# Substitutions in a nanobody against an Aneurinibacillus rubrerythrin-domain protein

The nanobody covers a mostly helical surface of its target, a rubrerythrin diiron-binding domain-containing protein from Aneurinibacillus. Two stretches of the target chain form this surface, presenting charged side chains, glutamines and asparagines alongside methionines and aromatic rings. All structures and binding effects described here are computed, and none is measured.

Target sequence: MNLYTSDITQGYSPYPFAFIPIQYQAQPVPPSYQMYQTNLQAVLPLLQQAVQGERNDELFYNYLIQNAPSNQDREIIVSIRDDERRHRQMFKQMYYALTGRIIESTNNESFERPPSYLAGIEKAIFGELSAVELYRKIYFTIPNIVFKNMVFEILTDEIKHASKYNFLYAKNK

Starting nanobody: QVQLQESGGGLVQAGGSLRLSCAASGSISPIRTMGWYRQAPGKQREFVAISYRGAADYAGSVKGRFTISRDNAKNTVYLQMNSLEPEDTAVYYCNVLIKSDFYWGQGTQVTVSA

Co-folded model of the target and the binder:
């Protein structure tokens, strides 16, 4: 039950369907501020997950680059890796702006080498699609319009990457 | 290599204005995101402003007084600071994303006297 949903209407609000209490004695926190604090707490772990996942994906991209069978394949995968490096820094910037703390990631020594380049490409397709779901969750949770715009670029890039990996799969099948 | 040159700091009386600049050189790639942070003595570095694709947001303490902007031809980021208060005294750092990397300025001192 939201304690701030009282039917008491005390003044004019410029926003339809919003009620703003005018009484200060024992005032509850306004609903928008409390929603902001709740969303902030929910988004921070997601940002940490995103930063670590972007680093782990980079190790995988470097494997694919080294095993790319053509210059065209290599250039496409390099473009994806460069996007992923940028995404990691963008998530780090969001975290730092929200918390004042530097987010850290570590190399994941559990990186599993795929049995072939083409198997790696297939794994990459679904990895990118899974990232879309995480980043969409971040998009809906993060409280700042500038950060939403940044997350929108990142999540649509993951869709772009899945399409590029599909092309590479079809080319090498 | 990318180098950031910050300028525009100094001493100003309360109520005054300053414009900080952060010029990027050593790369032809455009600035993708830009931000300003500040660190007062004995405090942690704190967020001031961020901009991305024409949208901007600000810390609550500076909203309405500070404006982040850029000049793409000069590859330069600005922070216009109006109605300065003694509490704005800090070292100000610019932060820019170019290609896949973030770069930090070395900081510029802003001192606001009563």

Numbering is sequential along each chain and follows no antibody scheme. Substitutions are always in the binder, and each mutant is made from and compared with the current lead, initially the starting nanobody.

1. Q: Binder Arg32 forms a salt bridge with target Glu153 but lies against the like-charged Arg86. Binder Leu97 touches target Arg86 and Met90, while binder Ser100 touches Arg86 and hydrogen-bonds to the target's Asp82 backbone. Does Arg32Glu + Leu97Ile + Ser100Pro make a weaker binder?

A: Yes, it is predicted to be far weaker. Glu32 pairs with target Arg86, Ile97 meets Gln89, Met90 and Gln93, and Pro100 rests on Arg85. Binder Lys99 also gains a salt bridge to target Asp83. Losing the Glu153 and Asp82 bonds may outweigh these gains, though no single substitution can be blamed.

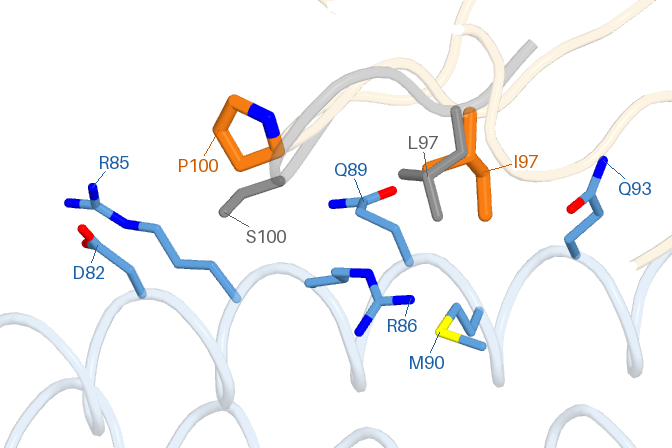
Leu97Ile + Ser100Pro near target Asp82, Arg85, Arg86 and Met90, with old side chains gray, new ones orange and target residues blue. Throughout, dashed lines are the polar contacts of just the one model drawn; the discussion ignores those that don't recur across predictions.

2. Q: Binder Leu97, in CDR3, lies against target Arg86 and Met90. Is Leu97Asp likely to harm binding?

A: Yes, it is predicted to be harmful. Asp97 makes no lasting target contact despite the nearby arginine. A short, charged side chain probably cannot replace leucine's nonpolar packing.

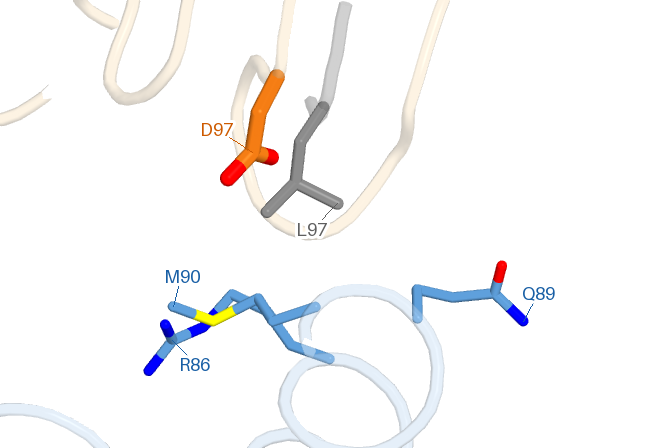
Leu97Asp with target Arg86, Gln89 and Met90.

3. Q: Binder Asp57, in CDR2, touches and hydrogen-bonds to Asn144 in a target loop. Does binding drop with Asp57Met?

A: No, modelled binding holds steady. Met57 loses the hydrogen bond but touches target Asn144, Val146 and Phe147, while binder Ile50 loses contact with Val146. The gains and losses may cancel, and the substitution is not kept.

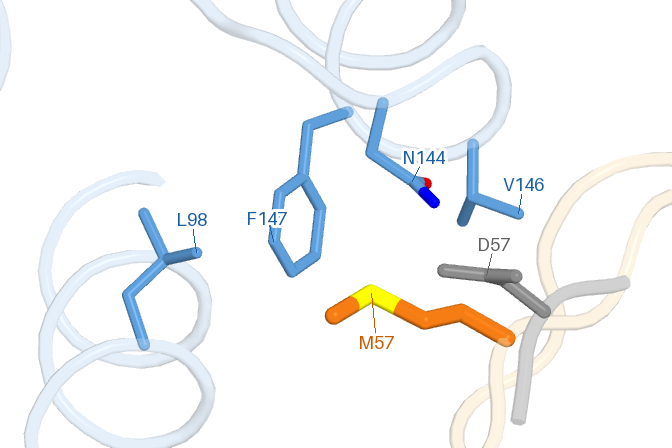
Asp57Met with target Asn144, Val146 and Phe147.

4. Q: Binder Tyr52, in CDR2, sits among target Met90, Asn149, Met150 and Glu153, hydrogen-bonding to the last. Does Tyr52Lys make the nanobody stickier?

A: No, it is predicted to be much less sticky. No reliable bound arrangement emerges, so new contacts cannot be assigned. Lysine could in principle pair with the glutamate, but its flexible, charged chain probably replaces a ring poorly beside the methionines.

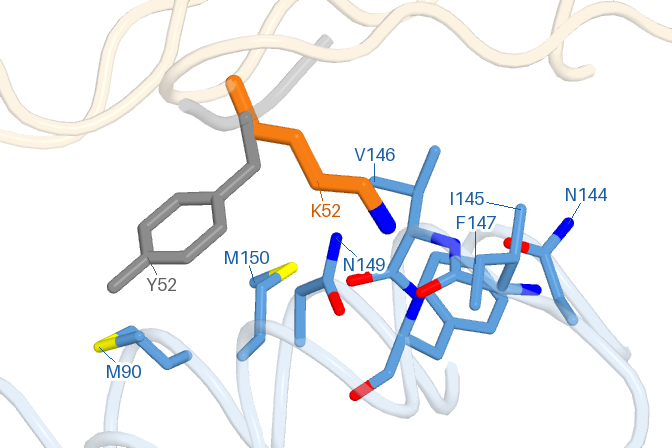
Tyr52Lys laid onto the earlier design's pose, with target Met90, Val146, Asn149 and Met150.

5. Q: Tyr52Leu puts an aliphatic side chain in place of the ring that meets target Met90, Asn149, Met150 and Glu153. Does this mutant retain, exceed or fall short of the current lead's binding?

A: Its computed binding falls far short, and its placement on the target is uncertain. Hydrophobicity alone seems insufficient here, perhaps because leucine lacks the ring's reach and flat face.

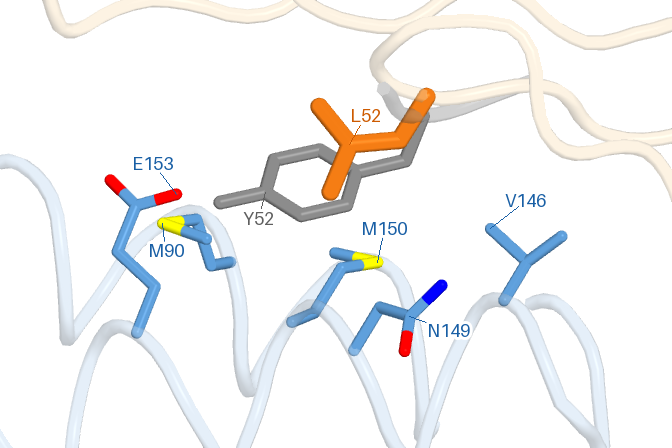
Tyr52Leu with target Met90, Asn149, Met150 and Glu153.

6. Q: Binder Tyr52 and Asp57 hydrogen-bond to target Glu153 and Asn144 respectively, and binder Phe102 rests on target Gln89 and Gln93. Would Tyr52Phe + Asp57Glu + Phe102Tyr weaken binding?

A: No, predicted binding is about equivalent, and the current lead stays. Phe52 keeps the ring's packing without its hydrogen bond. Glu57 still bonds to target Asn144 and reaches Val146, and Tyr102 adds a bond to Gln93. Binder Arg45 and Ile50 lose contact with target Tyr96 and Val146 respectively. The ring at position 52 seems to matter more than its hydroxyl, although the other substitutions could be compensating.

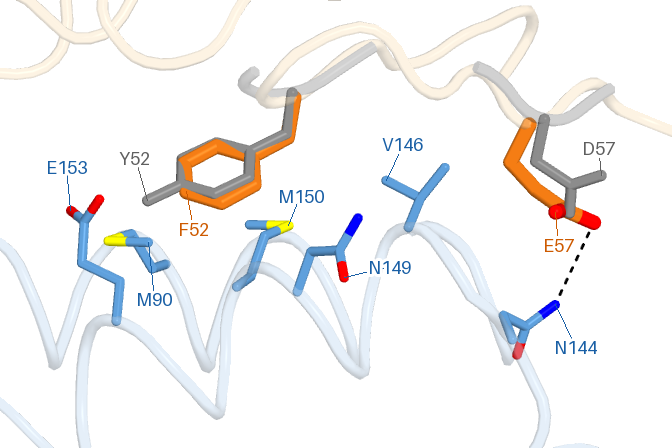
Tyr52Phe + Asp57Glu with target Met90, Asn144, Val146, Met150 and Glu153.

7. Q: Binder Asn95, in CDR3, hydrogen-bonds to target Gln93. Is Asn95Tyr likely to be harmful?

A: Yes, the expected harm is large. Tyr95 touches Gln93 but makes no hydrogen bond to it. A small polar partner probably suits this glutamine better than a bulky ring at this position.

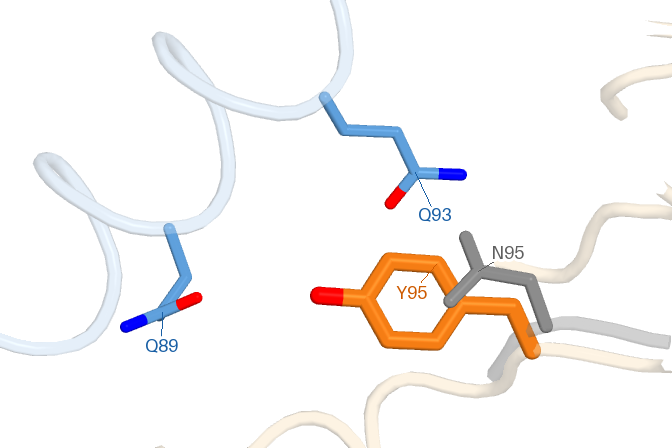
Asn95Tyr with target Gln89 and Gln93.

8. Q: Binder Ser51 grazes target Val146, Tyr52 occupies the target patch around Met150, and Ser100 meets target Asp82 and Arg86. Does binding drop with Ser51His + Tyr52Ala + Ser100Ile?

A: Yes, computed binding drops steeply, leaving no dependable picture of the complex. Removing the Tyr52 ring is a plausible cause, given the lysine and leucine mutants, but the other substitutions may contribute.

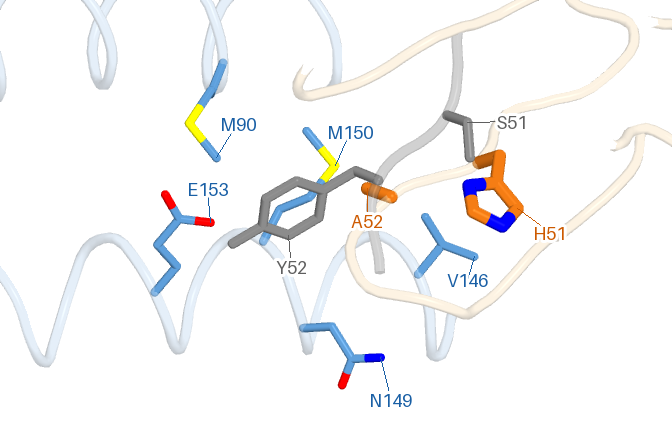
Ser51His + Tyr52Ala with target Met90, Val146, Met150 and Glu153.

9. Q: Tyr52Asn places a small amide where the ring contacts target Met90, Asn149, Met150 and Glu153. Is this mutant stickier?

A: No, it is modelled as far less sticky. Asn52 reaches only Met150, and a new contact between binder Tyr37 and target Ala97 does not make up the difference. Asparagine is probably too small to span the patch.

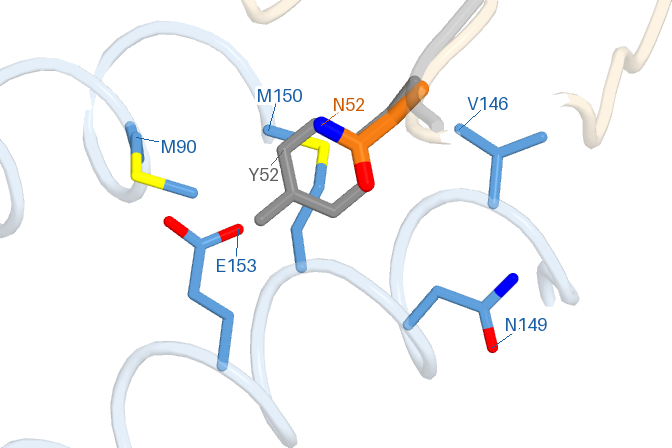
Tyr52Asn with target Met90, Asn149, Met150 and Glu153.

10. Q: Binder Ser100, in CDR3, bonds to the backbone of target Asp82 and touches Arg86. Does Ser100Thr match, surpass or trail the current lead?

A: It roughly matches it in predicted binding and is not adopted. Thr100 lies against target Asp82 and Arg85 without the hydrogen bond, suggesting that packing can stand in for that bond.

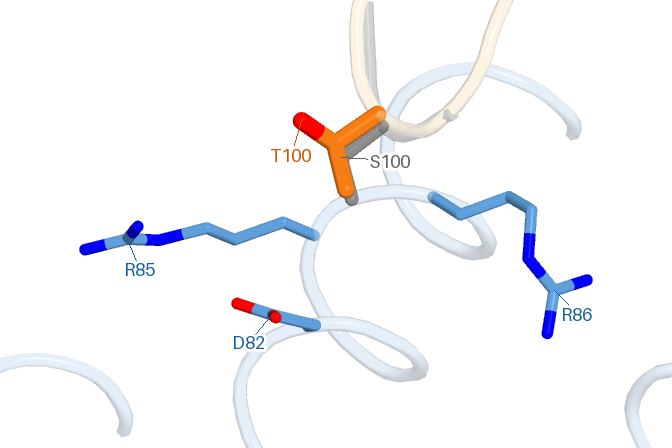
Ser100Thr with target Asp82, Arg85 and Arg86.

11. Q: Binder Arg32, in CDR1, pairs with target Glu153 while pressing against the positive Arg86. Does Arg32His make a weaker binder?

A: No, it is predicted to be stronger, and it becomes the current lead. His32 hydrogen-bonds to target Glu153 and nestles against Arg86 and Met90. Binder Tyr52 loses its contact with Met90, and binder Ser100 its contact with Arg86. A mostly neutral histidine probably relieves the charge repulsion while still engaging Glu153, which glutamate at this position does not do.

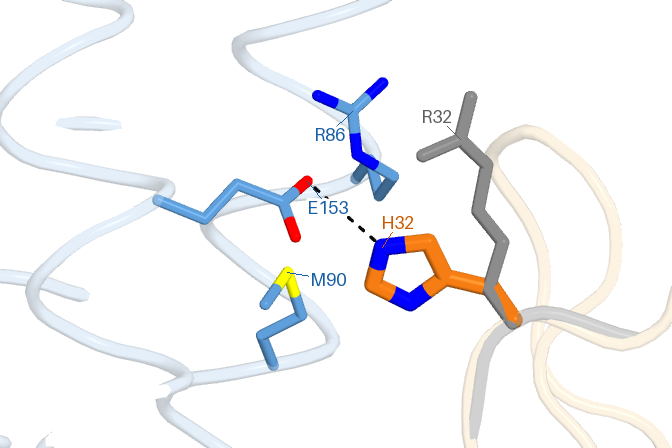
Arg32His, with the old binder laid onto the new pose, beside target Arg86, Met90 and Glu153.

12. Q: Binder Asp57 bonds to target Asn144, Leu97 touches target Arg86 and Met90, and Phe102 covers target Gln89 and Gln93. Is Asp57Ser + Leu97Lys + Phe102Leu likely to hurt binding?

A: Yes, the predicted loss is severe, and the nanobody cannot be placed reliably. Lys97 would bring positive charge near target Arg86 and disturb nonpolar packing, but its effect is not isolated.

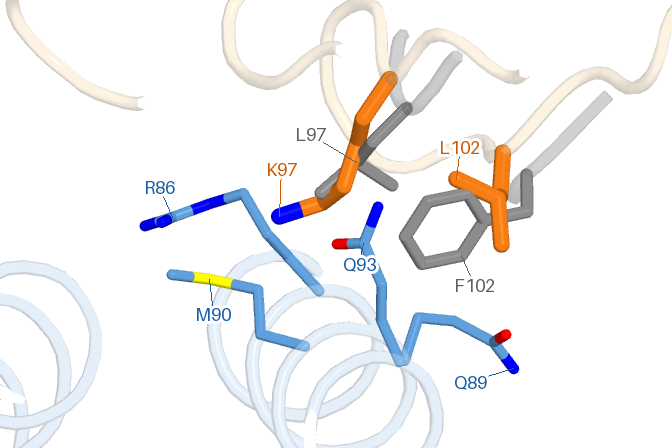
Leu97Lys + Phe102Leu with target Arg86, Gln89, Met90 and Gln93.

13. Q: Binder Ile50, in CDR2, rests against target Gln93 and Phe147. Does binding fall with Ile50Tyr?

A: Yes, modelled binding falls. Tyr50 keeps both partners and adds target Ala97, so the contacts do not explain the loss. The larger, more polar side chain may fit less comfortably.

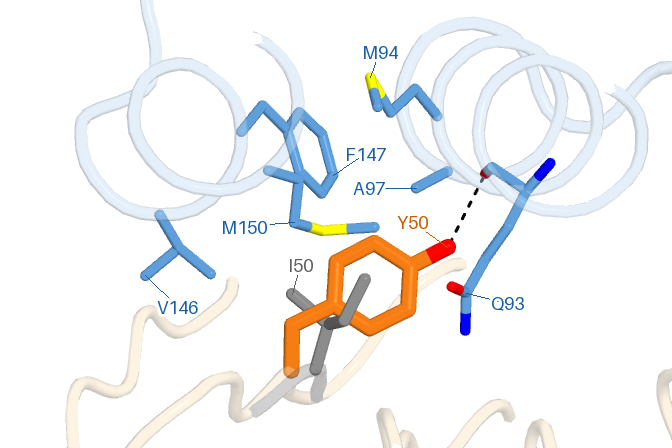
Ile50Tyr with target Gln93, Ala97 and Phe147.

14. Q: Binder Pro30, in CDR1, has no stable target contact, Asp57 bonds to target Asn144, and Phe102 lies on target Gln89 and Gln93. Does Pro30Gly + Asp57Ala + Phe102Leu make the nanobody stickier?

A: Yes, it is predicted to be stickier, and all three substitutions join the current lead. Gly30 still has no stable contact, Ala57 settles against target Val146 and Phe147, and Leu102 only brushes the glutamines. Binder Arg45 gains a backbone hydrogen bond with target Tyr96, and binder Leu97 shifts from target Met90 to Gln89. Binder Tyr52 stops packing against Glu153 but keeps its hydrogen bond. A small nonpolar residue at position 57 may suit the hydrophobic patch, yet methionine reaches that patch without benefit, so the credit belongs to the combination.

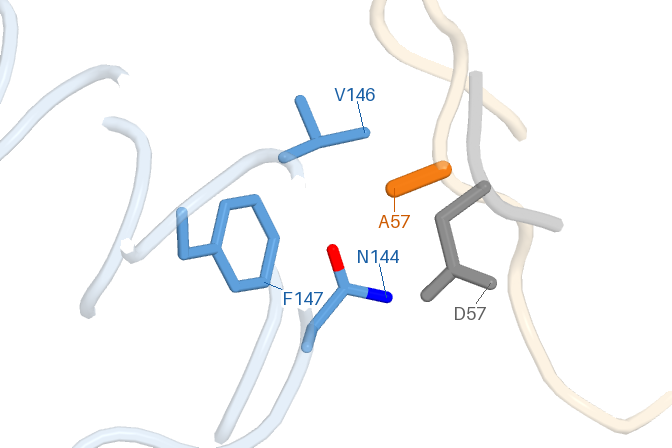
Asp57Ala with target Asn144, Val146 and Phe147.

15. Q: Binder Lys99, in CDR3, only skims target Arg86. Does Lys99Gly retain, exceed or fall short of the current lead's binding?

A: It retains about the same computed binding and is not carried forward. Gly99 also just skims Arg86, suggesting that the lysine side chain contributes little.

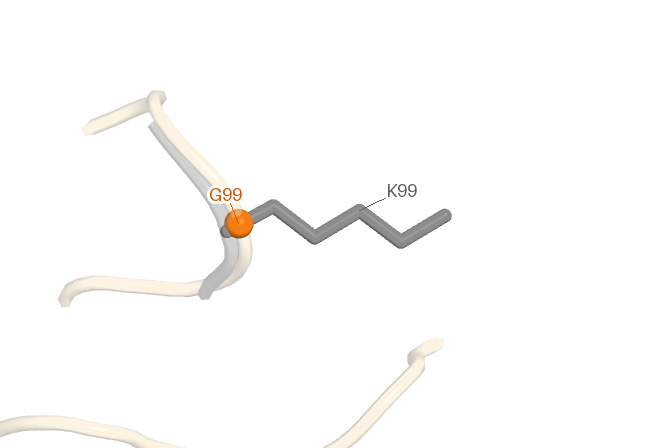
Lys99Gly, with no target residue close enough to draw.

16. Q: Lys99Leu puts a nonpolar side chain at the same glancing contact with target Arg86. Is the result a weaker binder?

A: No, it is predicted to be about equivalent, and the current lead stands. Leu99 hardly meets Arg86 either, so this position is probably too peripheral for its chemistry to matter much.

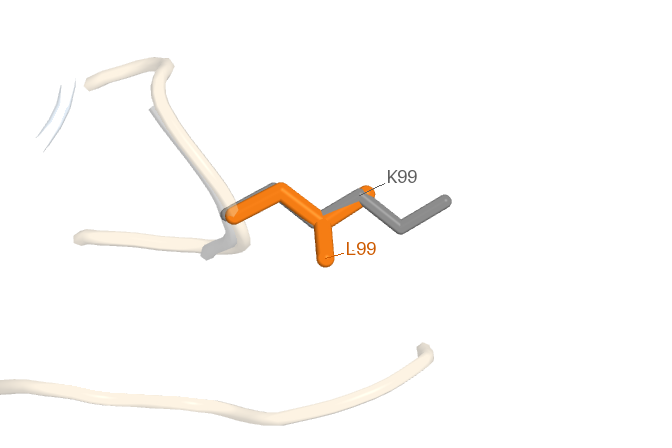
Lys99Leu, with no target residue near enough to show.

The best design overall carries Pro30Gly + Arg32His + Asp57Ala + Phe102Leu. It is predicted to bind far better than the starting nanobody, with a confidently modelled interface.

Final nanobody: QVQLQESGGGLVQAGGSLRLSCAASGSISGIHTMGWYRQAPGKQREFVAISYRGAAAYAGSVKGRFTISRDNAKNTVYLQMNSLEPEDTAVYYCNVLIKSDLYWGQGTQVTVSA

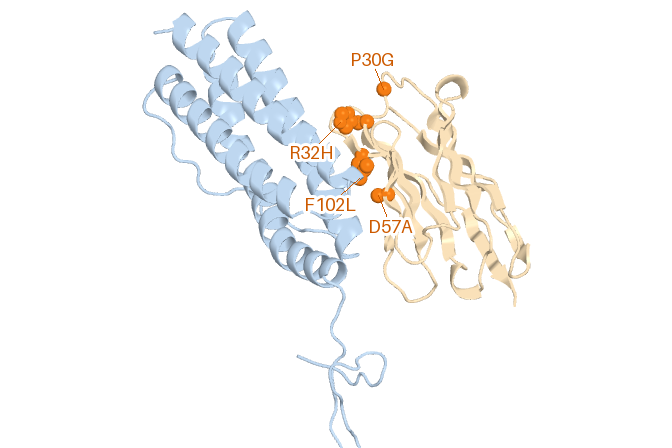
The whole final complex, with the target pale blue, the binder pale orange and side chains that differ from the start as orange spheres.

The predictions favor an aromatic ring at binder position 52, against target Asn149 and Met150, and histidine at position 32, where it engages target Glu153 without placing a full positive charge beside Arg86. They favor keeping binder Ile50 and Leu97 aliphatic and Asn95 small and polar. In the final model, binder Thr33 also bonds to target Gln93, while framework Tyr37, Arg45 and Phe47 hold target Tyr96 and Ala97, though none of these binder residues is varied. Binder Ala57, beside target Val146 and Phe147, is favored in company with Gly30 and Leu102. Position 99 tolerates glycine or leucine, and position 100 accepts threonine. The predictions argue against removing the ring at 52, introducing charge at 97, or putting a bulky tyrosine at 50 or 95.